Changing a nanobody against a PRC-barrel domain protein

The surface this nanobody is modelled to cover is a patch of loops and short helical segments on a PRC-barrel domain-containing protein from Nitrolancea hollandica Lb. It mixes charged and polar side chains with aliphatic and aromatic ones.

Target sequence: MTPPELLMMARIRAGMDVCDSEGVKIGTVEKIYTAADYGVPPPRFAPVVVEPYLRVDSDGKQLFIPFGAISDVTDDCVVLTVIRDRIGEQWWDQKPSFLKG

Starting nanobody: EVQLVESGGGLVQTGDSLRLSCAASGSLGPGYEAAWFRQAPGKQRELVARVDRYGLLDYADFAKVRFTISRDTAKQTVYLQMSSLRPEDTAVYYCAVNEFFRSYWGQGTQVTVSS

Computed backbone of the complex, before any changes:
Amino acid sequence: MTPPELLMMARIRAGMDVCDSEGVKIGTVEKIYTAADYGVPPPRFAPVVVEPYLRVDSDGKQLFIPFGAISDVTDDCVVLTVIRDRIGEQWWDQKPSFLKG
Amino acid sequence: EVQLVESGGGLVQTGDSLRLSCAASGSLGPGYEAAWFRQAPGKQRELVARVDRYGLLDYADFAKVRFTISRDTAKQTVYLQMSSLRPEDTAVYYCAVNEFFRSYWGQGTQVTVSS
């Protein structure tokens, strides 16, 4: 992650809205997973690099969204790279086993 | 346009090992994630394992000990090494890839484990 991306991501807070790429709100940040929140699964050929995740409440469902899916963070919204119609294709309803809590 | 082709399925006995392969026939960008899903007759499709674009691994509970997902990015190929196979592992196994959050799915390969 580049320094400008790190500054952008550091602005994310629980309670912020999450929007699709067209600015349509799809949910709210519940939790931000960082390296401190990772359970340590047995290593199985995986590199050590850790990608942060968001837990997002979307109409009573939990989504687990990797930071790589975030295109922008505005004062109003965490903006995703995809439109809302494509969210169901992203496997975000599957909690990664390496995340605690 | 990317096509995913699974191979390596077949009929095996309880306790056997099997390696599934999934090769992309078109060019993928460097930041794709990959997964294996399976679907038994009359059941919903379920995640078996996935590898994210940074190489972090995620396994379903039933797969954590007996199955290993891996990826060869130079060959654009995803593998599922299955060991200690049991009859309940019988299913069609599907390969899937997300590239810039576009999804591609393979046709599936049948794995049948006899008792």

All structures and outcomes here are computed predictions, and none has been checked by experiment. Numbering runs sequentially along each chain, without an antibody numbering scheme. Each step changes one nanobody residue in the baseline, the best design so far. The starting design has no reliable placement on the target.

Valine in place of Ala96, in CDR3, is predicted to leave the stability of the complex about the same. Neither version docks convincingly, so there are no trustworthy contacts to compare, and alanine stays.

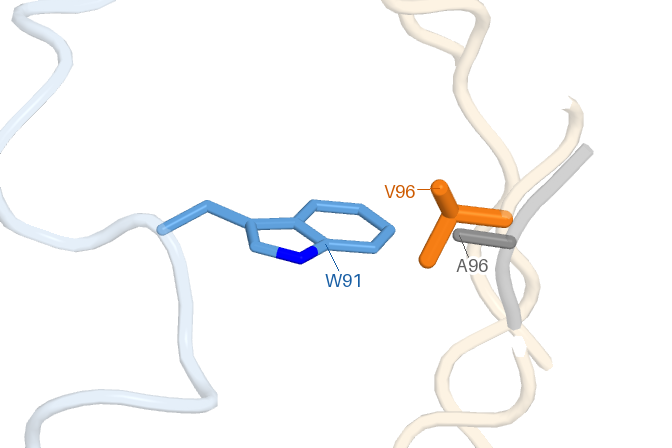
Valine in place of Ala96 near target Trp91, with the old side chain gray, the new one orange and target residues blue. Here and below, any dashes link polar atoms that lie close in one sampled model; the text counts only contacts that most of the models share.

Isoleucine in place of Leu56, in CDR2, is predicted to destabilize the complex. The change keeps size and hydrophobicity but moves the branch toward the backbone. With both poses uncertain, contacts cannot explain the loss.

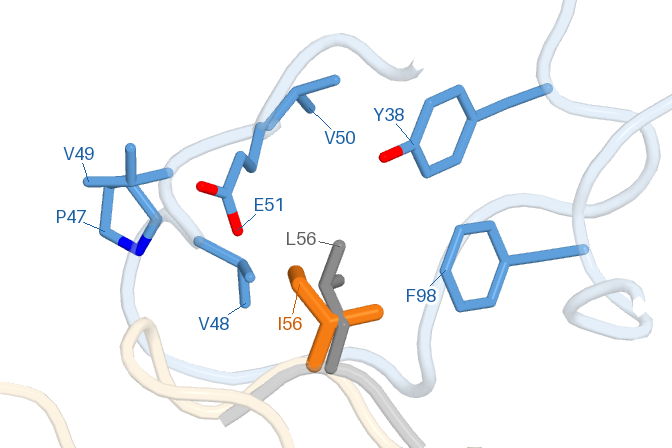
Isoleucine in place of Leu56, with target residues including Tyr38, Val49, Glu51 and Phe98.

With glutamate in place of Arg50, also in CDR2, the prediction is a less stable complex. This reverses the charge and removes a long hydrogen-bond donor, though the binding position remains unresolved.

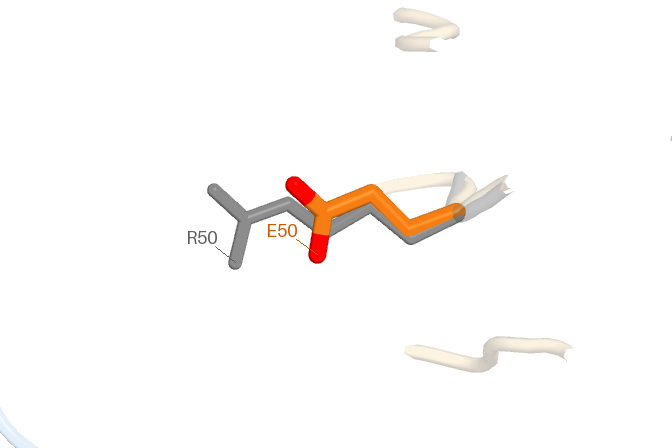
Glutamate in place of Arg50, with the old binder laid onto the new pose and no target residue close enough to draw.

Glycine in place of Asp58, in CDR2, is predicted to destabilize the complex. It removes a carboxylate and loosens the backbone, and without a dependable pose those effects cannot be separated.

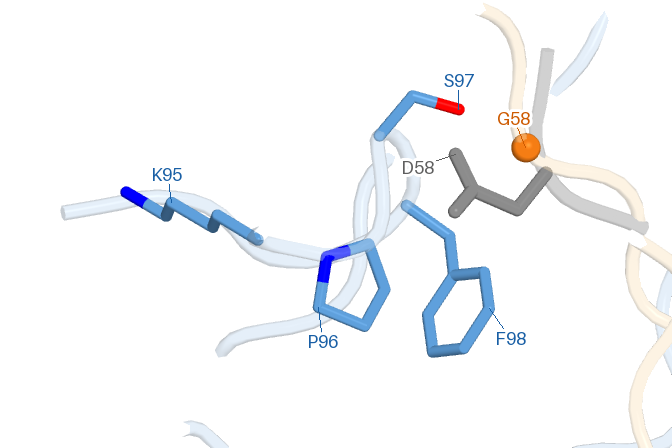
Glycine in place of Asp58, beside target Lys95, Pro96, Ser97 and Phe98.

Leucine in place of Asp58 also lowers the predicted stability, again with no clear pose. Since leucine keeps roughly the shape of aspartate, the two changes together suggest that the polar group matters here.

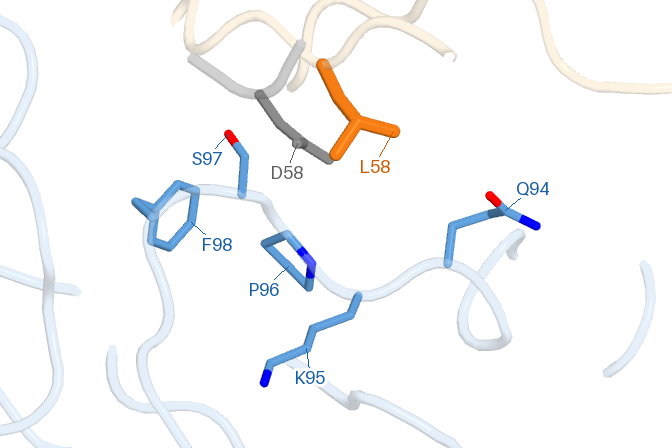
Leucine in place of Asp58, beside the target stretch from Gln94 to Phe98.

Proline in place of Arg50 is expected to destabilize the complex. Proline lacks the charge and can strain a beta strand, but the docking is too uncertain to identify a cause.

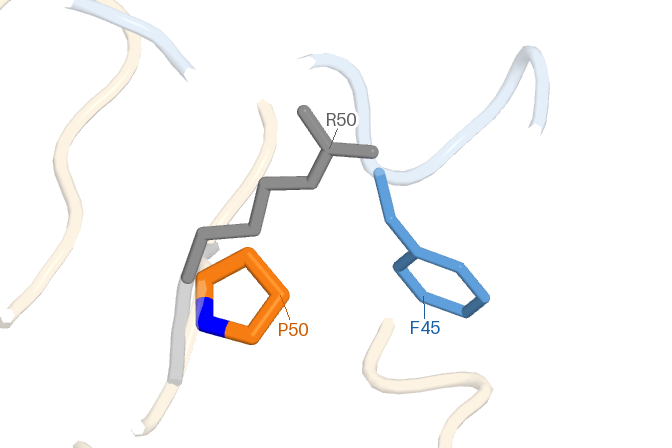
Proline in place of Arg50 near target Phe45, with the old binder laid onto the new pose.

Tyrosine in place of Arg50 gives a complex predicted to be less stable. Placement is still unreliable, but bulk and a hydroxyl donor appear not to substitute for arginine.

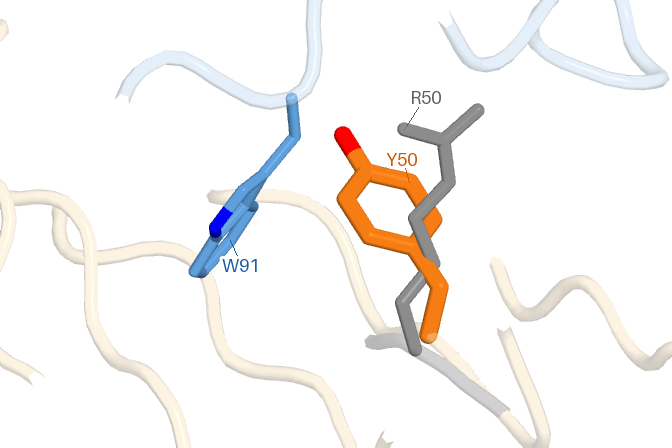
Tyrosine in place of Arg50 near target Trp91, with the old binder laid onto the new pose.

Aspartate in place of Arg50 is predicted to destabilize the complex, with the pose still unsettled. Acidic, cyclic and aromatic replacements all lose the flexible, positively charged side chain, which may be their shared problem. The starting design remains the baseline.

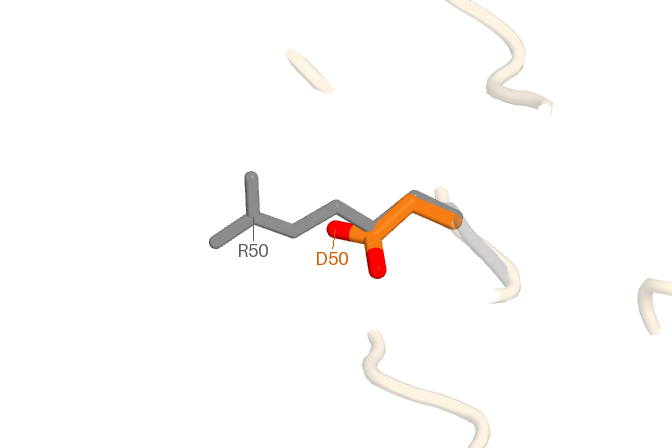
Aspartate in place of Arg50, with the old binder laid onto the new pose and no target residue close enough to draw.

Arginine in place of Glu33, in CDR1, is predicted to stabilize the complex. A credible pose now appears, with Arg33 hydrogen-bonding to the backbone and side chain of target Gln90. Arginine can donate hydrogen bonds to carbonyl oxygens where glutamate cannot, which plausibly helps anchor the nanobody. The change joins the baseline.

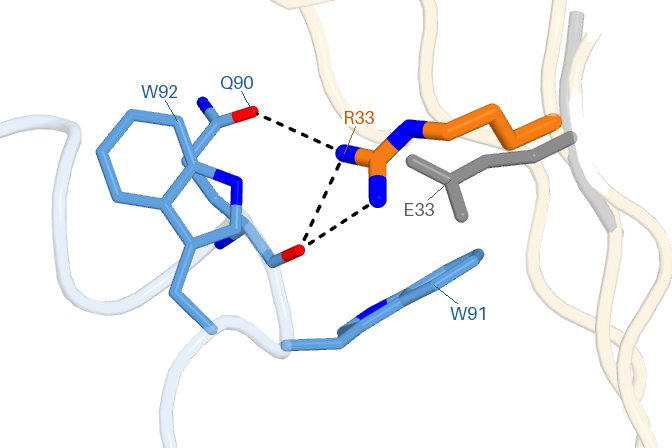
Arginine in place of Glu33, with target Gln90, Trp91 and Trp92.

Aspartate in place of Asn98, in CDR3, is predicted to destabilize the complex. Asparagine hydrogen-bonds to target Gln90 and the backbone of Glu89 while resting against Trp91. Aspartate keeps only the Trp91 contact, probably because it lacks the amide donor and brings a negative charge near Glu89. Nanobody Arg33 also loses its bond to the Gln90 side chain, and new packing elsewhere does not appear to compensate. Asparagine stays.

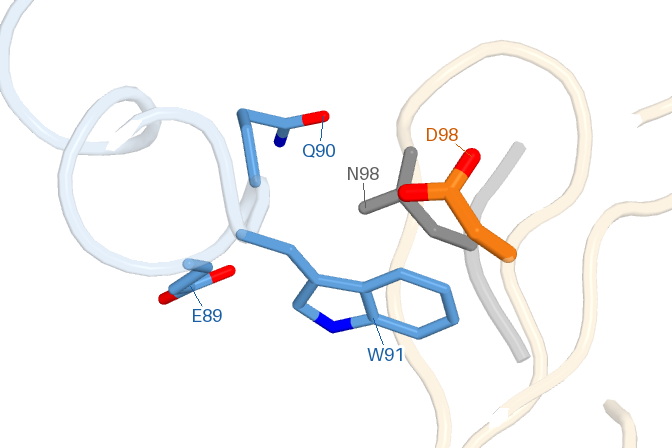
Aspartate in place of Asn98, with target Glu89, Gln90 and Trp91.

Serine in place of Ala35, at the end of CDR1, is predicted to destabilize the complex strongly. Alanine lies against target Trp91, whereas the serine variant has no reliable pose. A hydroxyl may be costly to bury beside that ring, so the change is dropped.

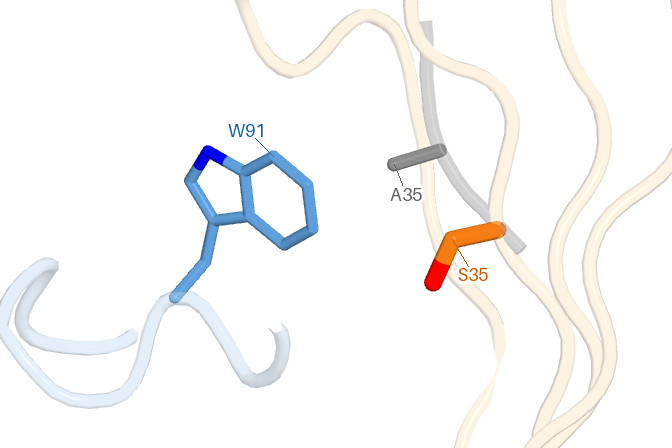
Serine in place of Ala35, near target Trp91.

Tryptophan in place of Ala35 leaves predicted stability essentially unchanged. It too packs against target Trp91, suggesting that nonpolar character matters more than size here. Nearby contacts are traded: nanobody Arg33 gives up its hydrogen bonds to target Gln90 for a salt bridge with Glu51, and nanobody Asn98 loses its bond to the Glu89 backbone. The baseline keeps alanine.

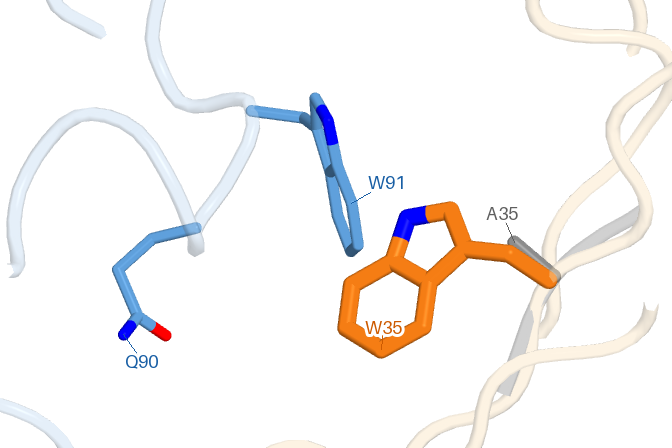
Tryptophan in place of Ala35, with target Gln90 and Trp91.

Lysine in place of Arg53, in CDR2, is predicted to stabilize the complex. Arginine forms salt bridges with target Glu5 and Glu51, while lysine only grazes Glu51 and Gly68. Meanwhile, nanobody Phe101 gains packing against target Ala69 and Gln90, and its backbone hydrogen-bonds to Gln90. Releasing the salt bridges may let CDR3 seat better. Lys53 is carried forward alongside Arg33.

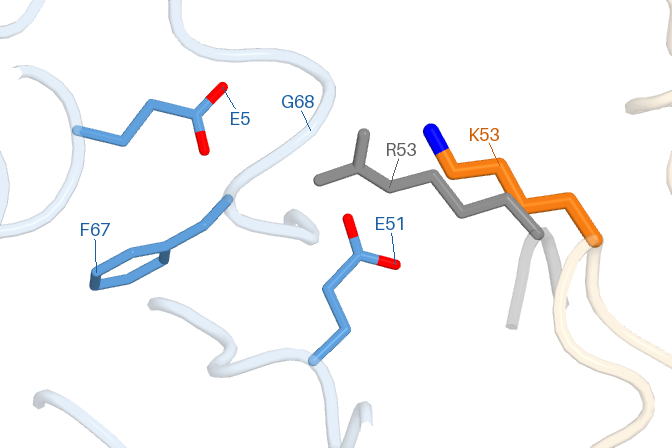
Lysine in place of Arg53, with target Glu5, Glu51, Phe67 and Gly68.

Methionine in place of Ala96 brings a large predicted destabilization. Alanine sits against target Trp91, and with methionine the pose is no longer dependable. The long side chain may crowd the ring. The smaller valine was neutral, although in a design with no settled pose. Alanine is retained.

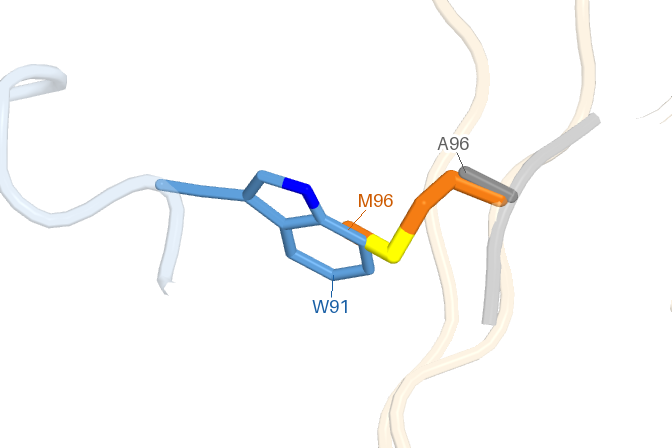
Methionine in place of Ala96 near target Trp91, with the variant laid onto the earlier design's pose.

Glycine in place of Val97, in CDR3, is predicted to destabilize the complex. Both residues only brush target Trp91, so contacts do not account for the difference. Valine may help hold the loop in shape, and it stays.

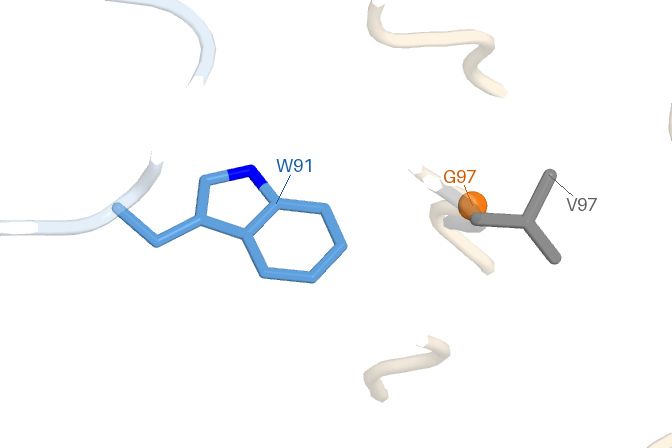
Glycine in place of Val97, near target Trp91.

Aspartate in place of Phe100, in CDR3, is predicted to stabilize the complex. Neither residue makes a persistent contact with the target, so the benefit appears indirect, perhaps through loop shape or the removal of an exposed hydrophobic ring. The change is kept.

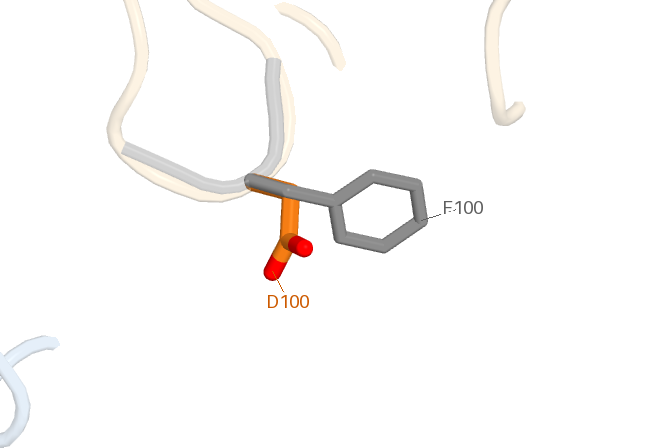
Aspartate in place of Phe100, with no target residue close enough to draw.

The best design overall carries Arg33, Lys53 and Asp100. It is predicted to form a much more stable complex than the starting nanobody, although confidence in its interface is only moderate.

Final nanobody: EVQLVESGGGLVQTGDSLRLSCAASGSLGPGYRAAWFRQAPGKQRELVARVDKYGLLDYADFAKVRFTISRDTAKQTVYLQMSSLRPEDTAVYYCAVNEDFRSYWGQGTQVTVSS

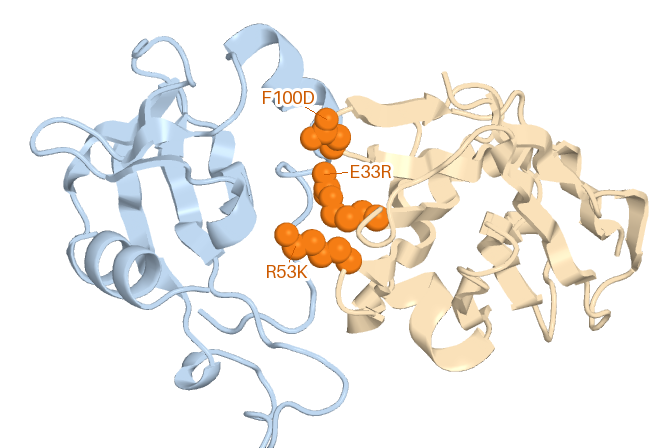
The whole final complex, with the target pale blue, the nanobody pale orange and the side chains that differ from the start as orange spheres.

The predictions favor a binder built around target Trp91, with nonpolar surface from nanobody Ala35, Phe37 and Ala96 against it. Position 35 tolerates a large aromatic, while position 96 appears to need a small side chain. Next to Trp91, target Glu89 and Gln90 favor hydrogen-bond donors, supplied by nanobody Arg33, Asn98 and Ser103. Nanobody Phe101 adds aromatic packing against target Ala69, Thr81, Val82 and Gln90.

On the CDR2 side, the models favor arginine at 50, which hydrogen-bonds to the backbone of target Trp91 and Gln94. They also favor leucine at 56, against target Phe98, and aspartate at 58, which lies against target Pro96 and hydrogen-bonds to Ser97. These final contacts may explain the early losses at those positions. Away from the main contacts, lysine is preferred to arginine at 53, valine to glycine at 97 and aspartate to phenylalanine at 100.

The predictions argue against acidic side chains at nanobody positions 33, 50 and 98, a hydroxyl at 35 and a long side chain at 96. They reward a close fit around the target's Glu89 to Trp91 stretch, even at the cost of salt bridges elsewhere.